# Nanobody edits at the interface with RutR

The target is the transcriptional regulator RutR from Gammaproteobacteria.

Target sequence: MAIREYIRLKLEVSRDHPQASKLFCLEMLQGAPLLMGELTGDLKALVDEKSAIVSGWIDRGKLAPVDPQHLIFMIWATTQHYADFATQVEAVTGATLQDAAFFEQTVDNVQRMIIEGIRVR

Starting nanobody, numbered sequentially along its chain: EVQLVESGGGVVQPGGSLRLSCAASGFTDGISIMYWYRQAAGIERELIASISDTGGTTYVDSVKGRFTISRDNSENTMYLQMNSLRAEDTGLYYCAKLVIYTFLRFMFGWYALYWGQGTLVTVSS

The predicted pose of the binder on its target:
């Protein structure tokens, strides 16, 4: 399932490139002084493309009716948290995504929670 | 294969100037921001300046007005002009590049951060 695989890939990026994720997060928190043009251009175009795909799945009855943009934001927020706030994650759990067992546990839980929220019932 | 190579470091007296360069090679398409960091002995690496693909810049307060970051897109090179150097500017200066890949099939939101090896700046009387 494409959404399950996307969630795993996003968590792999958070595991493998946590410093890059944090720098992007910091840029966003500052109001994107360096990246605003890219957000309104390339990123918006990509989100529009992915939203159309998700809308097609909804129209064909493959997903429950959800706003595709909110789904995309939820996936980003939940997966990037483990990089952007790794200090908090480590303080609370004793682990980061660098721990293989914790990584697989994280993938399983994030996938399950999101997929169950968008599953046709 | 991607590479960042810094140059231009050296020894200079207080009040002097240096121009650092960072040559980037092997990078493909993507949104990017380039950075200068510095690291003094016994201190964590500090971000000091940033520049986007379109030329937007940021600086930390301690270098604002003294340092100028710039970029030559035709040569894939970033510069740091350092004027009015002070003893506290001594350290190892690193180039870094954040790349956001928006074109990869599965990798919407893929980020990578690349580092150079550093160039030493010593400001001494």
């Amino acid at each position: 399932m494409a959404i399950r695989e996307y969630i795993r890939l996003k968590l792999e990026v958070s595991r493998d490139h946590p410093q890059a994720s944090k720098l992007f997060c910091l840029e966003m928190l500052q109001g994107a002084p360096l990246l605003m043009g890219e957000l309104t251009g390339d990123l918006k175009a990509l989100v529009d493309e992915k939203s159309a795909i998700v809308s097609g799945w909804i129209d064909r009855g493959k997903l429950a009716p959800v706003d595709p943009q909110h789904l995309i934001f939820m996936i980003w927020a939940t997966t990037q948290h483990y990089a952007d706030f790794a200090t908090q994650v480590e303080a609370v759990t004793g682990a980061t995504l660098q721990d293989a067992a914790f990584f697989e546990q994280t993938v399983d839980n994030v996938q399950r929670m999101i997929i169950e929220g968008i599953r046709v019932r | 294969e991607v590479q960042l190579v810094e140059s231009g470091g050296g020894v200079v007296q207080p009040g002097g100037s240096l121009r650092l360069s960072c040559a980037a090679s092997g990078f493909t398409d993507g949104i990017s921001i380039m950075y200068w960091y510095r690291q003094a002995a016994g201190i964590e690496r500090e971000l000091i300046a940033s520049i986007s693909d379109t030329g937007g810049t940021t600086y930390v307060d301690s270098v604002k007005g003294r340092f100028t970051i710039s970029r030559d897109n035709s040569e894939n090179t970033m510069y740091l002009q350092m004027n009015s150097l002070r003893a506290e500017d001594t350290g190892l200066y690193y180039c870094a590049k954040l790349v956001i890949y928006t074109f990869l099939r599965f990798m919407f939101g893929w980020y990578a951060l690349y580092w150079g090896q550093g160039t030493l700046v010593t400001v001494s009387s």

Every structure and binding effect described here is a computational prediction, not a measurement.

## Contacts around RutR His17, Ala20 and Leu34 to Glu38

Changing leucine 98 to tyrosine in CDR3 makes the nanobody far less likely to bind, by the model. Leu98 rests against RutR Ala20, whereas the mutant cannot be placed reliably on the target. The aromatic ring may be too large to fit against this helix.

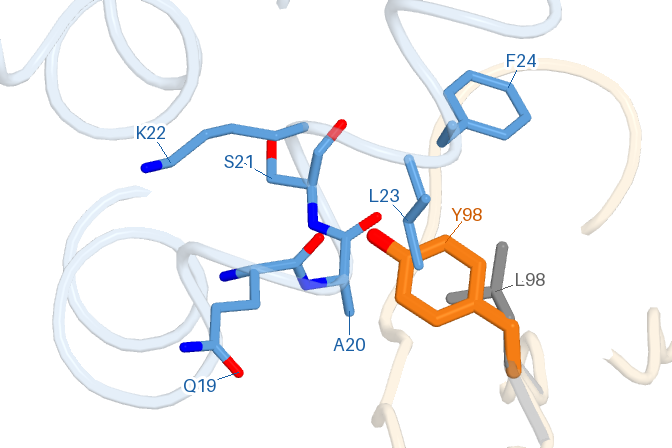
Leucine 98 to tyrosine, overlaid on the parent's pose near RutR Gln19 to Phe24, with the old side chain gray, the new one orange and target residues blue. Dashes in these pictures mark polar contacts in a single prediction; a bond that most other predictions lack is treated as absent in the text.

With isoleucine 33 to valine in CDR1, predicted binding becomes less likely. Ile33 lies against RutR's loop residues Leu34 and Leu35, and the mutant's pose is uncertain. Valine is still hydrophobic but is one carbon smaller, so it may fall short of these leucines.

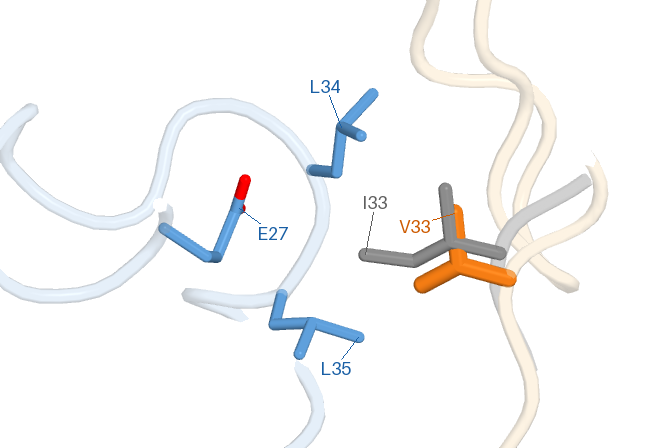
Isoleucine 33 to valine, beside RutR Glu27, Leu34 and Leu35.

Isoleucine 31 to lysine, also in CDR1, leaves the design far less likely to bind in the model. Ile31 contacts RutR Glu38. Although lysine could in principle pair with that glutamate, no dependable pose emerges, which suggests that nonpolar packing matters more here than an opposite charge.

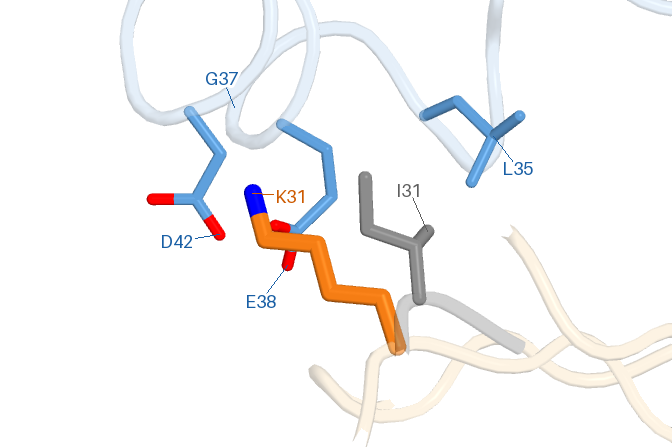
Isoleucine 31 to lysine, overlaid on the parent's pose near RutR Leu35, Glu38 and Asp42.

The CDR3 edit alanine 112 to glutamate lowers the modelled likelihood of binding. Ala112 touches RutR His17, while the mutant has no well-defined placement. A longer, charged side chain may be hard to accommodate where a methyl group sits.

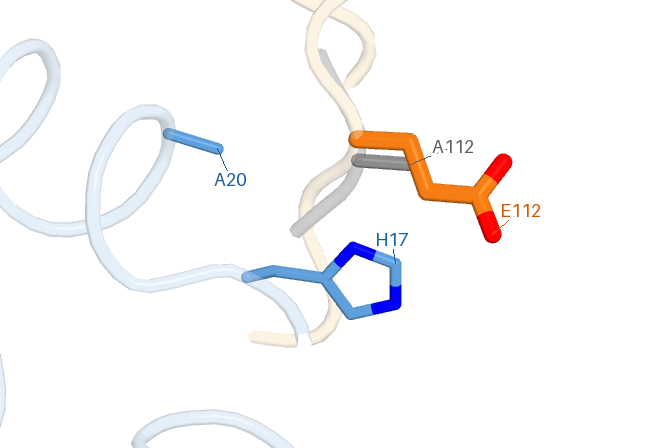
Alanine 112 to glutamate, beside RutR His17 and Ala20.

In CDR2, serine 52 to leucine gives a mutant that the model finds far less likely to bind. Ser52 contacts RutR Leu34, and with leucine in its place the complex is no longer predicted with confidence. Crowding may outweigh any hydrophobic benefit. The starting design remains the parent.

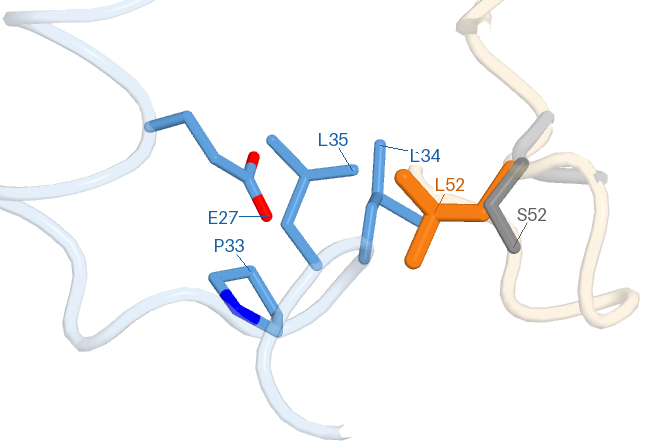
Serine 52 to leucine, overlaid on the parent's pose near RutR Glu27, Pro33, Leu34 and Leu35.

## CDR3 against the RutR helices

Editing tryptophan 110 to leucine makes the nanobody more likely to bind, by the model. Trp110 contacts RutR Val13, and Leu110 keeps that contact while also reaching RutR Leu9. The smaller, branched side chain probably settles more easily between these residues, which lie a helical turn apart. This mutant becomes the parent.

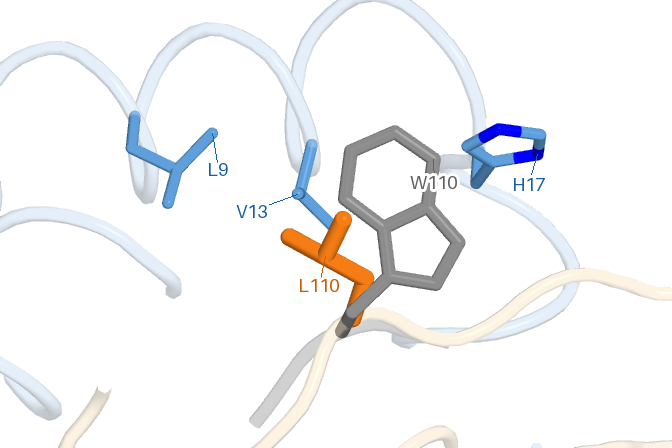
Tryptophan 110 to leucine, beside RutR Leu9, Val13 and His17.

Phenylalanine 103 to glycine raises the predicted likelihood of binding. Phe103 only grazes RutR Leu46, and Gly103 makes no persistent contact. Its neighbors gain instead: nanobody Thr102 meets RutR Leu46, and nanobody Phe106 meets RutR Val54 and Trp57. Exchanging a little-used ring for a flexible residue may let the loop rearrange against the target. The edit is carried forward with Leu110.

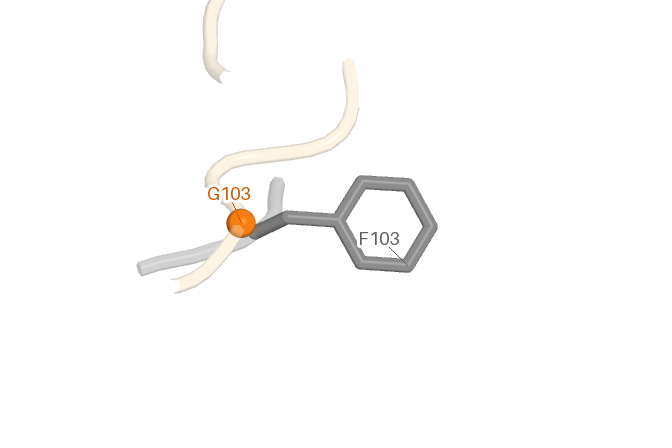
Phenylalanine 103 to glycine, with no RutR residue near enough to be drawn.

After the edit of phenylalanine 108 to proline, the model rates binding as more likely. In the parent, Phe108 sits among RutR Tyr6, Leu46, Lys50, Ile72 and Trp76, with a backbone hydrogen bond to Tyr6. Pro108 trades RutR Ile72 for Val47, keeps the rest and adds a backbone hydrogen bond to Trp76. Its compact ring may hold the backbone in a shape suited to these bonds while still supplying nonpolar surface.

Nearby, nanobody Thr102 moves from RutR Leu46 to Asp42, and nanobody Leu104 picks up RutR Leu46 and Glu49. The nanobody's Arg105 loses its backbone hydrogen bond to RutR Lys50, and its Phe106 leaves RutR Tyr6. Pro108 joins Gly103 and Leu110 in the parent.

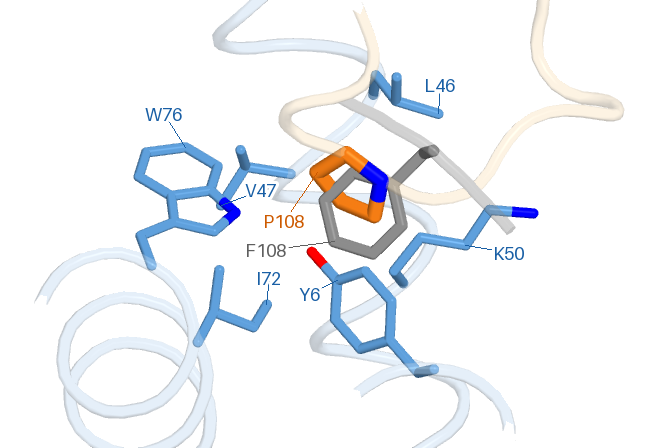
Phenylalanine 108 to proline, among RutR Tyr6, Leu46, Val47, Lys50, Ile72 and Trp76.

The glycine 109 to methionine mutant is far less likely to bind, according to the model. It retains Gly109's backbone hydrogen bond to RutR Lys10 and adds contacts with RutR Phe24, Leu43 and Trp76. However, the loop's other contacts shift. Nanobody Thr102 exchanges RutR Asp42 for Leu46, which nanobody Leu104 gives up, and nanobody Met107 exchanges RutR Lys50 for Leu9. Making room for a side chain appears to cost more than its contacts return.

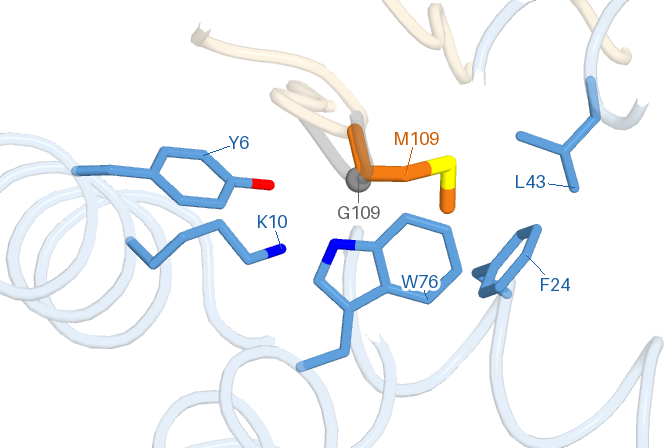
Glycine 109 to methionine, among RutR Tyr6, Lys10, Phe24, Leu43 and Trp76.

Methionine 107 to proline makes binding less likely in the prediction. Met107 lies against RutR Tyr6 and Lys50, whereas Pro107 touches RutR Tyr6 and Leu9. Nanobody Pro108 also loses RutR Val47, and nanobody Tyr111 loses its hydrogen bond to RutR Gln80. Consecutive prolines may restrict the loop too much.

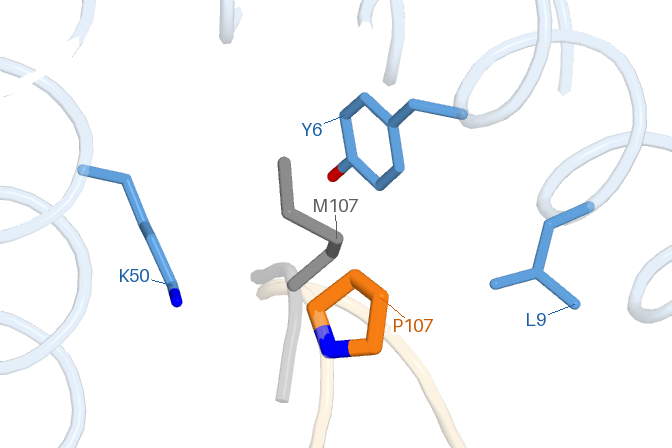
Methionine 107 to proline, beside RutR Tyr6, Leu9 and Lys50.

## CDR2 at RutR Leu34

Changing serine 52 to valine yields a design that is less likely to bind, by the model. Both residues contact RutR Leu34. In the mutant, nanobody Ile100 gains RutR Leu35, and nanobody Asp53 is no longer close to the similarly charged RutR Glu38. These changes look favorable and do not explain the outcome. Together with the leucine mutant, the result suggests a preference for a small or polar residue here.

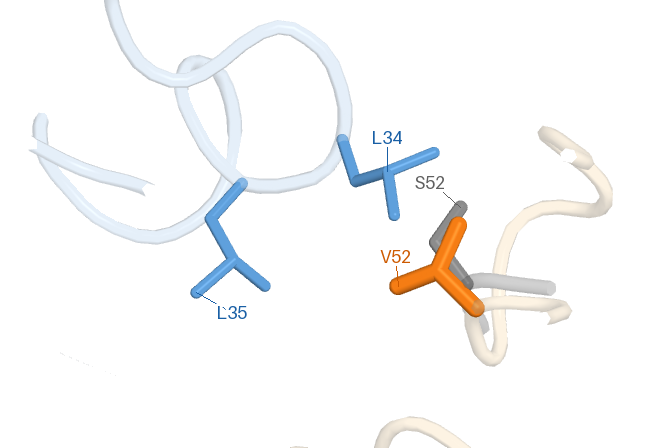
Serine 52 to valine, beside RutR Leu34 and Leu35.

## CDR3 around RutR Trp76

With proline 108 to alanine, the computed likelihood of binding falls sharply. Of proline's interactions, Ala108 retains only the backbone hydrogen bond to RutR Tyr6 and the contact with RutR Leu46. Nanobody Thr102 and Leu104 also lose RutR Asp42 and Leu46, respectively. Proline's advantage over phenylalanine therefore seems to come from its ring shape and backbone restraint, since smaller size alone does not reproduce it.

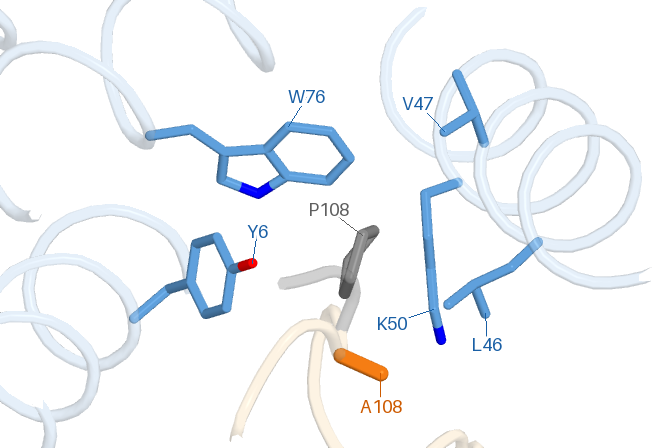
Proline 108 to alanine, among RutR Tyr6, Leu46, Val47, Lys50 and Trp76.

Glycine 109 to asparagine leaves the nanobody far less likely to bind in the model. Asn109 keeps the backbone hydrogen bond to RutR Lys10, touches RutR Trp76 and hydrogen-bonds to RutR Gln80. Nanobody Arg105 regains its backbone bond to RutR Lys50, but nanobody Thr102 loses RutR Asp42, and nanobody Leu104 loses RutR Leu46 and Glu49. A polar and a nonpolar side chain thus disturb the same neighbors, suggesting that the loop depends on glycine's size or backbone freedom.

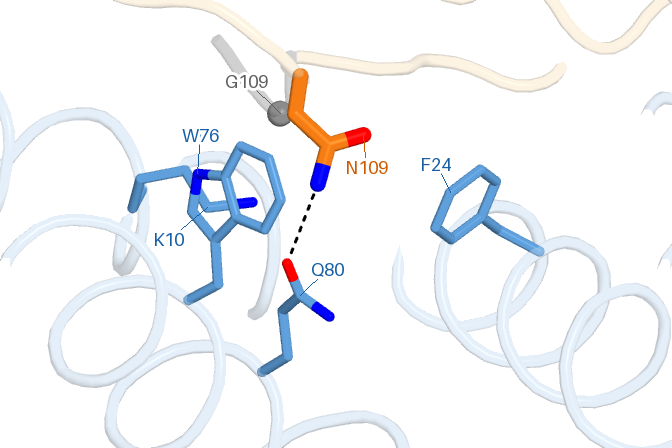
Glycine 109 to asparagine, among RutR Lys10, Phe24, Trp76 and Gln80.

## CDR1 at RutR Leu23, Leu34 and Leu35

For isoleucine 33 to asparagine, the model makes binding far less likely. Ile33's contacts with RutR Leu34 and Leu35 disappear, and Asn33 finds no lasting partner. Nanobody Ile31 also loses RutR Glu38, while nanobody Thr58 and Leu104 lose RutR Leu34 and Leu46, respectively. As with valine, reduced hydrophobic surface is a plausible cause, and a polar amide is a poor match for leucines.

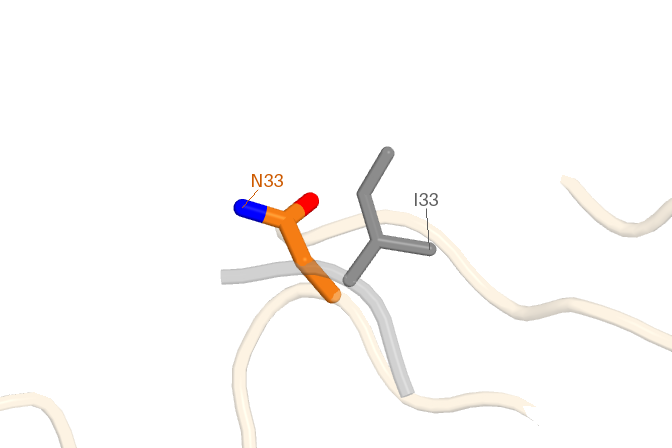
Isoleucine 33 to asparagine, with the parent overlaid on the mutant's pose and no RutR residue near enough to be drawn.

The tyrosine 35 to tryptophan mutant is predicted to be less likely to bind. Either ring rests against RutR Leu23, so the contacts do not account for the difference. The parent keeps Tyr35.

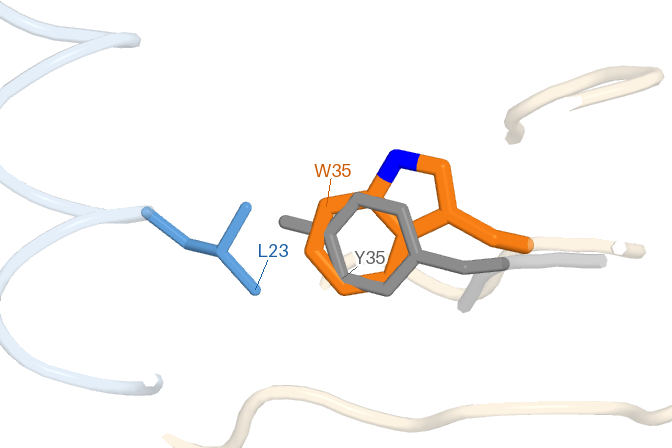
Tyrosine 35 to tryptophan, beside RutR Leu23.

## The whole interface

The best design combines tryptophan 110 to leucine, phenylalanine 103 to glycine and phenylalanine 108 to proline. By the model, it is far more likely to bind than the starting nanobody, and its interface is predicted with confidence.

Final sequence: EVQLVESGGGVVQPGGSLRLSCAASGFTDGISIMYWYRQAAGIERELIASISDTGGTTYVDSVKGRFTISRDNSENTMYLQMNSLRAEDTGLYYCAKLVIYTGLRFMPGLYALYWGQGTLVTVSS

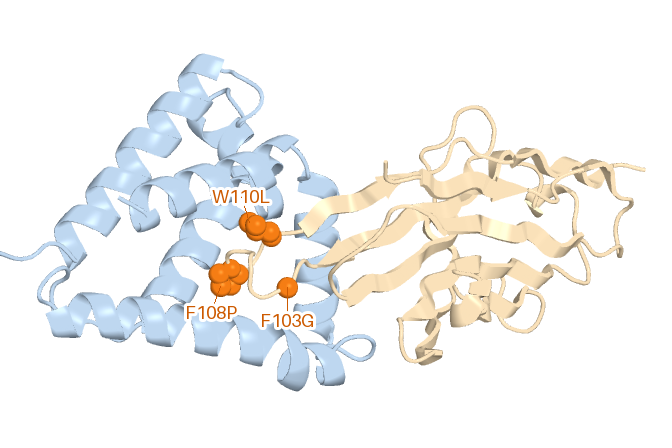
The final complex, with RutR pale blue, the nanobody pale orange and the side chains that differ from the start as orange spheres.

The predictions favor a CDR3 whose backbone fits the RutR helices. Proline at 108 packs and hydrogen-bonds at RutR Tyr6 and Trp76, glycine at 109 bonds to RutR Lys10, and leucine at 110 covers RutR Leu9. Glycine is preferred to phenylalanine at 103. Nanobody Tyr111, which no mutant tests, lies against RutR Val13, Ala20 and Phe24 and hydrogen-bonds to RutR Ser21 and Gln80.

Elsewhere on the nanobody, the predictions favor hydrophobic isoleucines at 31 and 33, with a small serine at 52, facing RutR's stretch from Leu34 to Glu38. Tyrosine at 35, leucine at 98 and alanine at 112 suit RutR Leu23, Ala20 and His17, respectively. The model disfavors the bulkier residues tried at nanobody positions 35, 52 and 98, the charges tried at 31 and 112, a shorter or polar residue at 33, proline at 107 and alanine at 108. It also disfavors adding a side chain at 109, even one that makes new contacts with the target.